Side-chain preferences of a minibinder against the acyltransferase YncA

A leucine flanked by glycines lies in a surface loop of YncA, an L-amino acid N-acyltransferase from Rhodanobacteraceae, and marks the centre of the site addressed here by an 82-residue minibinder. All structures are computed, and each change in binding reflects how a predictive model scores the mutant's interface, with nothing measured.

Target sequence: MTAGIRQQLPWTVRRAGPVDVDTLVALCAEHARYERAAYDPNGKAARLERVLSGEPSRLTAWVAEVDGTAIGYVAATSEFSTWSAGDFLHMDCLFVREGYRGLGVGAALMATLVAFARERGYAEVQWQTPDWNTEAERFYRREGALAQGKLRFSLAIAASEGRDGSFSAPASSP

Starting binder sequence: SDEERREREELILKTARNVVGFGRPFARGVLRLLARRARDDGNDELLALLDRARASLEAGDDDAFVDDLFDALYASPDFDDL

A model of the two together, with the target as the first chain:
């Protein structure tokens, strides 16, 4: 934020808490639909409530709003890098609702996450985007991010009944 | 493809309608933000389109505002961004 040229935003960005989990589930469902991914909301509000209630919370999230209506969100997890021996944030989700894109909402959400990372001493924020999504890549580069090519591998782990591992991270990342 | 272009145009129109639907103070805020970005980028063409949208908004002509904002968003290099 540049105080000398600060402009009042037409939306507010605020930290999400446990009271916001129904809103977050709804946004995740829209996000998954946008990504053409499966999303089963059953039980997720309760699990998100528990993780957001932790101190420190493993998951940090913000919601962009206009008059109490959520129009986007960003969510991140705290991670540790063996190589740097330091903490970084993984931006798990960045999503702006259909009909609100192109207005700068995504930039505001990402700026909020970056400011949080700076305030808390994280060395960087990392995330992924599909290689076919050239518009997102252009946006991220304009925001100052550097791209690095890597293959993401996943290996399904056979587990006892009750684990929800098969749906998790790849479908929900931008 | 023609289908992809039509879908994009429908999304831009939906966005323009949403902006006016929240009221003139919200629409003014959106225009100020977009104009600031266009000025920082040196994009005089986009600034001119945004000026047209602002004039329609201040004239109270919501239909013209939606059309003018559509043109600005369509021309914006950032529209397909988050």
């Amino acid at each position: 934020m540049t105080a000398g040229i600060r402009q009042q935003l037409p939306w507010t960005v605020r930290r999400a808490g446990p009271v916001d989990v129904d809103t977050l589930v709804a946004l995740c469902a829209e996000h998954a639909r946008y990504e053409r991914a499966a999303y089963d909301p059953n039980g997720k509000a309760a699990r998100l409530e528990r993780v957001l209630s932790g101190e420190p919370s493993r998951l940090t999230a913000w919601v962009a709003e206009v008059d109490g209506t959520a129009i986007g969100y960003v969510a991140a997890t705290s991670e540790f890098s063996t190589w740097s021996a330091g903490d970084f944030l993984h931006m798990d989700c960045l999503f702006v609702r259909e009909g609100y894109r192109g207005l700068g909402v995504g930039a505001a959400l990402m700026a909020t996450l970056v400011a949080f990372a700076r305030e808390r001493g994280y060395a960087e924020v990392q995330w992924q985007t599909p290689d076919w999504n050239t518009e997102a890549e252009r946006f991220y580069r304009r925001e100052g991010a550097l791209a690095q090519g890597k293959l993401r591998f996943s290996l399904a782990i056979a587990a006892s009944e009750g684990r929800d591992g098969s749906f998790s991270a790849p479908a929900s990342s931008p | 493809s023609d289908e992809e272009r039509r879908e994009r145009e429908e999304l831009i129109l939906k966005t323009a309608r949403n902006v006016v639907g929240f009221g003139r103070p919200f629409a003014r805020g959106v225009l100020r933000l977009l104009a600031r970005r266009a000025r920082d980028d040196g994009n005089d063409e986009l600034l001119a389109l945004l000026d047209r949208a602002r004039a329609s908004l201040e004239a109270g002509d919501d239909d013209a505002f939606v059309d003018d904002l559509f043109d600005a968003l369509y021309a914006s290099p950032d529209f397909d961004d988050l």

In the starting model this leucine, target Leu103, is surrounded by binder Thr15, Val19, Leu34 and Leu73. The binder's first helix follows target Glu98 to Tyr100, its second covers target Leu9 to Trp11, and its acidic C-terminal tail reaches the target helix bearing Arg138, Phe139 and Arg142. Each mutant is compared with the reference, the best design up to that point, which is initially the starting sequence.

1. F22Y, in the first helix, ranks worse than the reference. Binder Phe22 rests against target Val66 and Tyr100, whereas the tyrosine mutant cannot be placed with confidence. The added hydroxyl may be hard to accommodate at the tip of a rigid ring, but there are no reliable contacts to support this. Phe22 stays.

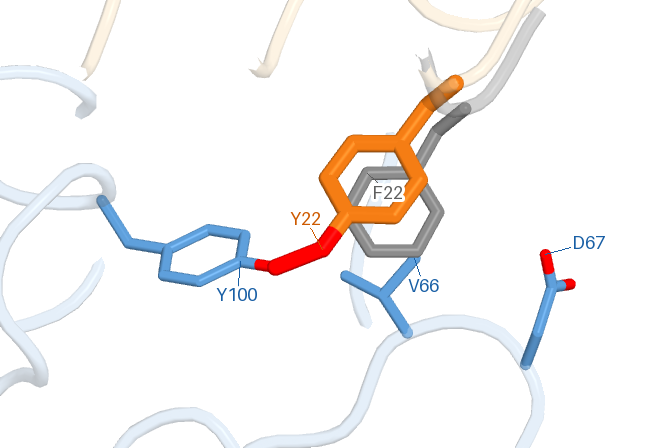
F22Y beside target Val66, Asp67 and Tyr100, with the old side chain in gray, the new one in orange and target residues in blue. In every panel, a dashed line is a polar contact in that particular model; some don't hold up in repeat predictions, and the text doesn't count them.

2. L82P, at the end of the tail, is predicted to boost binding greatly. Binder Leu82 touches target Leu94 and Phe139. Proline keeps Phe139, exchanges Leu94 for Val96 and forms a main-chain hydrogen bond with target Gly106. Nearby, binder Asp80 gains a backbone hydrogen bond to target Arg101, while binder Asp81 loses its salt bridge to target Arg138 and binder Asp78 its packing against target Arg142. Proline's restricted backbone plausibly settles the tail into a better-fitting path. This mutant becomes the reference.

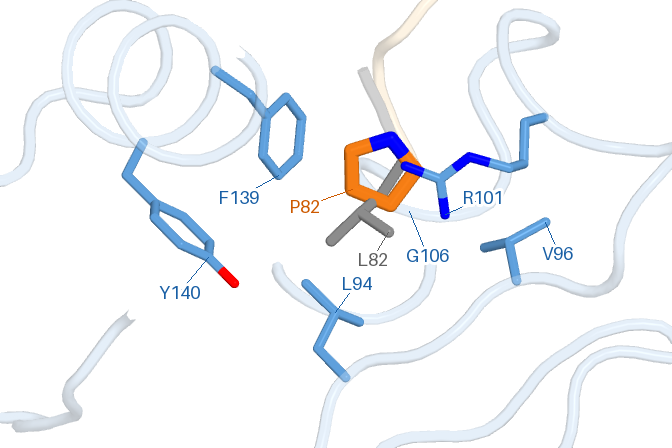
L82P among target Leu94, Val96, Arg101, Gly106 and Phe139.

3. With T15D, in the first helix, predicted affinity decreases sharply. Binder Thr15 hydrogen-bonds to the backbone of target Gly99 and lies against both Gly99 and Leu103, but the aspartate mutant yields no dependable arrangement. A likely reason is that a carboxylate offers neither a hydrogen-bond donor nor a methyl group, and is costly to bury beside a leucine. The mutation is dropped.

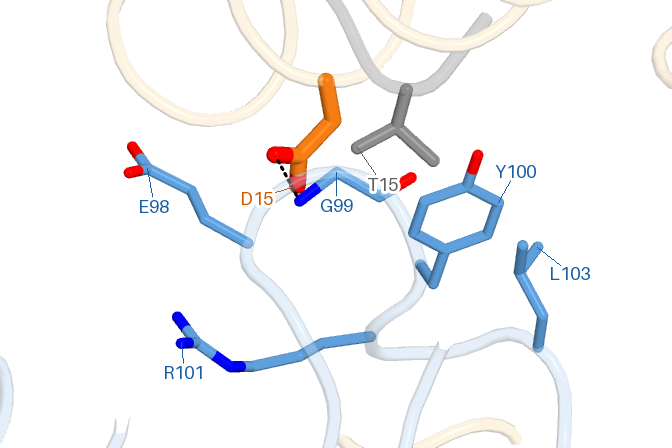
T15D next to target Glu98, Gly99, Tyr100, Arg101 and Leu103.

4. L33M, in the second helix, is inferior by the score. Binder Leu33 contacts target Leu9 and Trp11; methionine retains Trp11 but meets target Leu103 in place of Leu9. The longer, more flexible chain may fit this nonpolar patch less snugly, and the reference is unchanged.

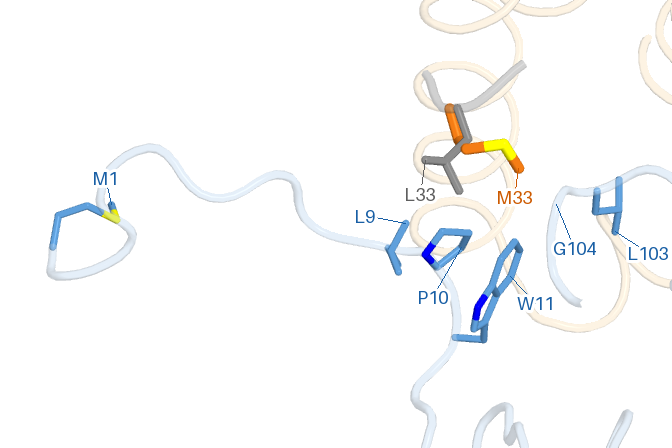
L33M with target Leu9, Pro10, Trp11 and Leu103.

5. L33V, at the same position, ranks better. Valine also gives up target Leu9 and keeps Trp11, but it settles against target Pro10. Taken with the methionine result, this suggests that a compact, branched hydrocarbon suits the adjacent proline and tryptophan rings. The mutation is carried forward, making L33V+L82P the reference.

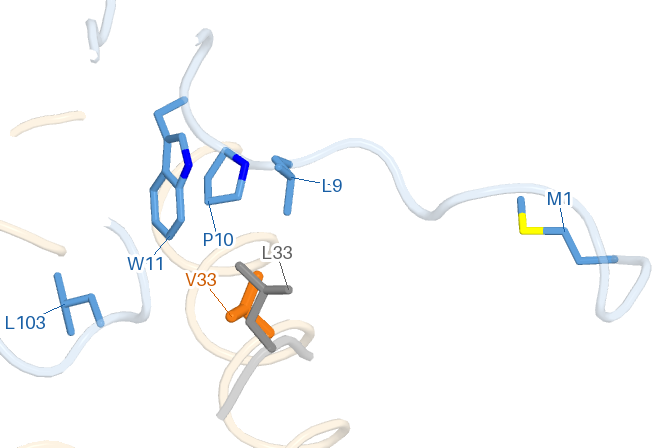
L33V with target Leu9, Pro10, Trp11 and Leu103.

6. D78H, in the tail, is expected to help. The salt bridge from binder Asp78 to target Arg142 gives way to a hydrogen bond and packing between the histidine and the same arginine. Elsewhere, binder Arg32 comes to lie against target Gln8, and binder Phe79 loses a main-chain hydrogen bond with target Gly102. In an already acidic tail, a polar ring that offers the arginine some surface may be worth more than another charge. The reference is now L33V+D78H+L82P.

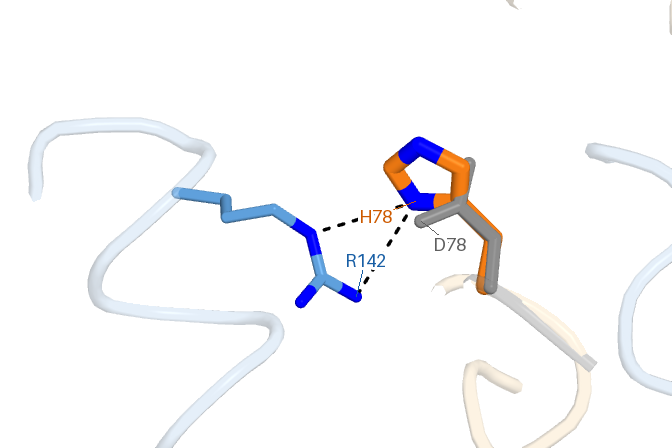
D78H alongside target Arg142.

7. P82Q, at the C terminus, is predicted to diminish binding. Glutamine preserves the contact with target Val96 and the main-chain bond to Gly106, and adds a hydrogen bond to the Val96 backbone, but it leaves target Phe139. Binder Thr15 and Asp80 gain polar interactions, while binder Arg32 no longer rests on target Gln8. The new bonds apparently do not repay the loss of proline's rigidity and its contact with the aromatic ring. Binder Pro82 is retained.

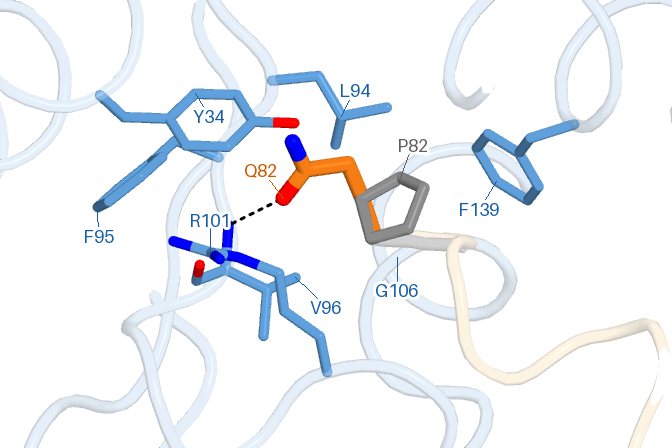
P82Q among target Leu94, Val96, Gly106 and Phe139.

8. T15N, in the first helix, ranks far worse. In the current reference, binder Thr15 sits against target Gly99 and Leu103. Asparagine hydrogen-bonds to the backbones of target Gly99 and Arg101, yet it loses touch with Leu103, as does binder Leu34. Together with the aspartate result, this implies that threonine's branched shape and nonpolar contact matter more than extra hydrogen bonds. Threonine remains.

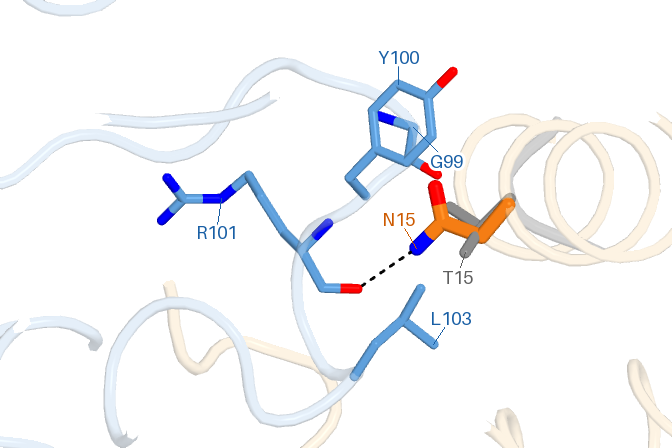
T15N next to target Gly99, Tyr100, Arg101 and Leu103.

9. F22E, further along the first helix, leaves predicted affinity about the same. Glutamate lies against target Val66 and Tyr100 as phenylalanine does, and hydrogen-bonds to Tyr100, but it brings its negative charge near target Asp67. The gain and the repulsion may cancel. An aromatic ring thus seems dispensable here, although the contacts do not explain why glutamate is tolerated and tyrosine is not. The reference keeps Phe22.

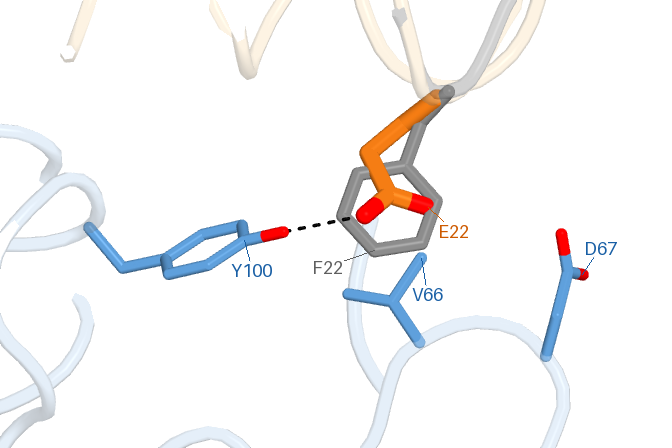
F22E beside target Val66, Asp67 and Tyr100.

10. V33N, in the second helix, is expected to hurt. Asparagine abandons valine's contacts with target Pro10 and Trp11, instead touching target Leu9 and hydrogen-bonding to the Leu103 backbone. Neighbouring binder Arg32 loses both its hydrogen bond and its packing with target Gln8. A polar amide is probably a poor substitute for hydrocarbon against these rings, and valine stays.

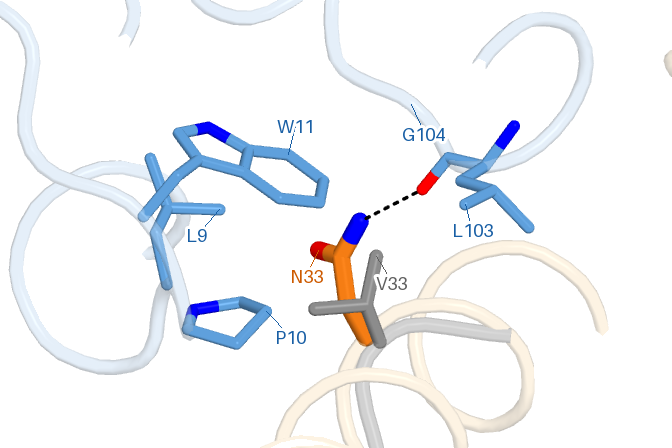
V33N with target Leu9, Pro10, Trp11, Leu103 and Gly104.

11. L73Y, in the fourth helix, is far inferior by the score. Binder Leu73 only grazes target Gly102 and Leu103. Tyrosine makes fuller contact with Leu103, but binder Leu34 is parted from that residue, and binder Val33 from target Trp11. The bulky ring may crowd the space around Leu103 and so unseat the second helix. The mutation is not kept.

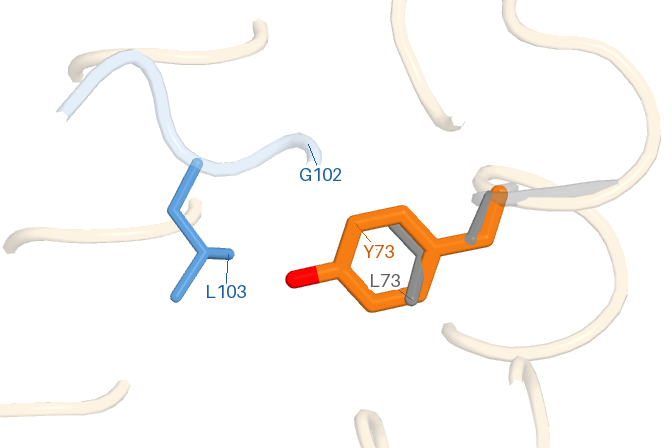
L73Y near target Gly102 and Leu103.

12. Predicted affinity decreases with N18L, in the first helix. Binder Asn18 hydrogen-bonds to the backbone of target Gly99 and leans on Tyr100. Leucine touches both residues, but its side chain cannot form the bond. Although binder Thr15 regains its own hydrogen bond to Gly99, the exposed loop backbone seems to prefer a polar partner at binder position 18, and asparagine is retained.

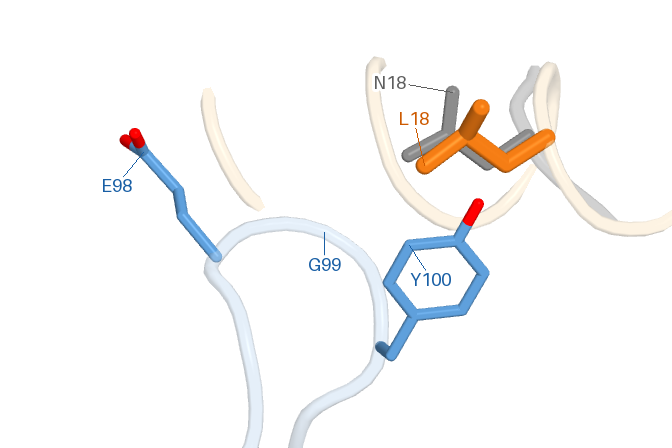
N18L next to target Glu98, Gly99 and Tyr100.

13. P82W, at the end of the tail, is predicted to diminish binding severely. Tryptophan keeps proline's interactions with target Val96, Phe139 and Gly106, and extends to target Tyr34, Leu94, Phe95, Arg101 and Tyr140. The contacts alone do not account for the decline. Fitting so large a ring may strain the tail, which, as with leucine and glutamine, also lacks proline's constraint. The reference stands.

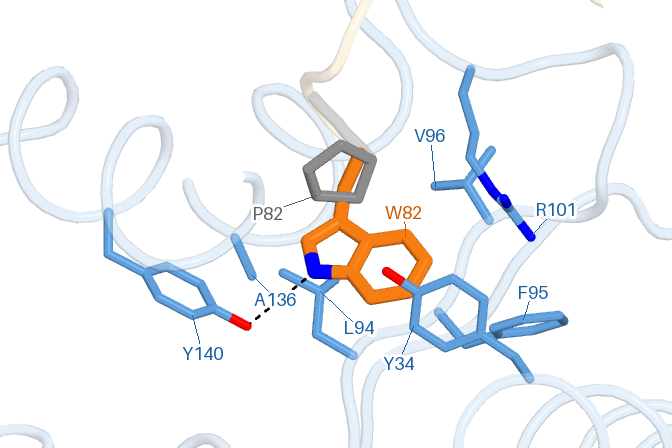
P82W among target Tyr34, Leu94, Phe95, Val96, Arg101 and Tyr140.

14. L34G, in the second helix, ranks worse. Binder Leu34 presses against target Leu103, whereas glycine makes no persistent contact with the target. Binder Val30 picks up a contact with Leu103, apparently without making good the loss. Glycine probably both leaves a gap and loosens the helix, and it is not carried forward.

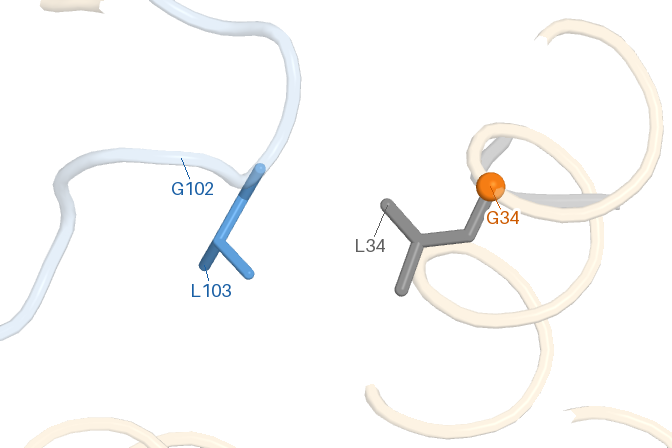
L34G near target Gly102 and Leu103.

15. F26V, earlier in the second helix, is expected to hurt. Valine meets the same target residues as binder Phe26, namely Pro10 and Val66, so the identity of its partners does not explain the result. The smaller side chain may cover them less completely, and binder Arg32 also loses its packing against target Gln8. Phenylalanine stays.

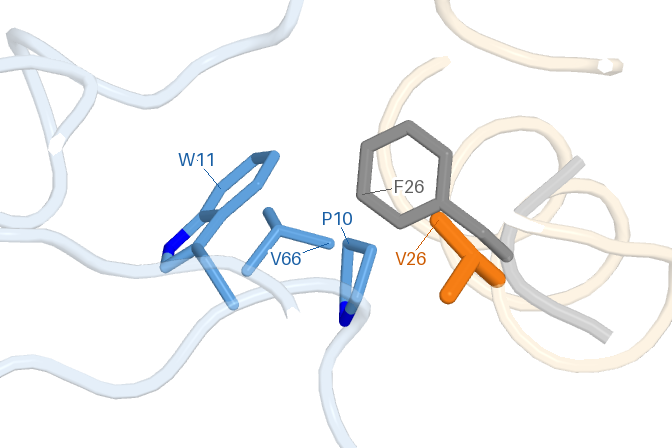
F26V with target Pro10, Trp11 and Val66.

The best design of the series is L33V+D78H+L82P, which ranks far better than the start and has a confidently predicted interface.

Final binder sequence: SDEERREREELILKTARNVVGFGRPFARGVLRVLARRARDDGNDELLALLDRARASLEAGDDDAFVDDLFDALYASPHFDDP

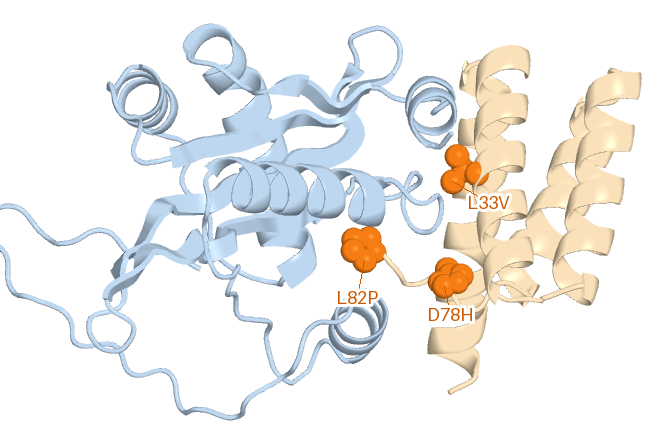
The whole final complex, with the target in pale blue, the binder in pale orange and the side chains that differ from the start as orange spheres.

The predictions favour a binder that encloses target Leu103 with closely fitted side chains: Thr15, Val19 and Leu34, with Leu73 at the margin. Aspartate or asparagine at binder position 15 and tyrosine at 73 carry large predicted penalties, and glycine at 34 a lesser one. Along the same target loop, the backbone of Gly99 appears best served by a hydrogen-bond donor such as binder Asn18. Over target Pro10, Trp11 and Val66, the models prefer a broad phenylalanine at binder position 26 and a compact valine at 33, where longer or polar side chains rank lower. Binder position 22 accepts phenylalanine or glutamate, while tyrosine is disfavoured.

In the binder's tail, the predictions favour histidine at 78 against target Arg142, with Asp81 supplying a salt bridge to that arginine in the final model. Above all they favour proline at 82, resting on target Val96 and Phe139 and bonded through its backbone to Gly106, over leucine, glutamine or the much larger tryptophan. Across the site, added bulk or extra hydrogen bonds are generally expected to hurt when they come at the expense of the existing nonpolar fit.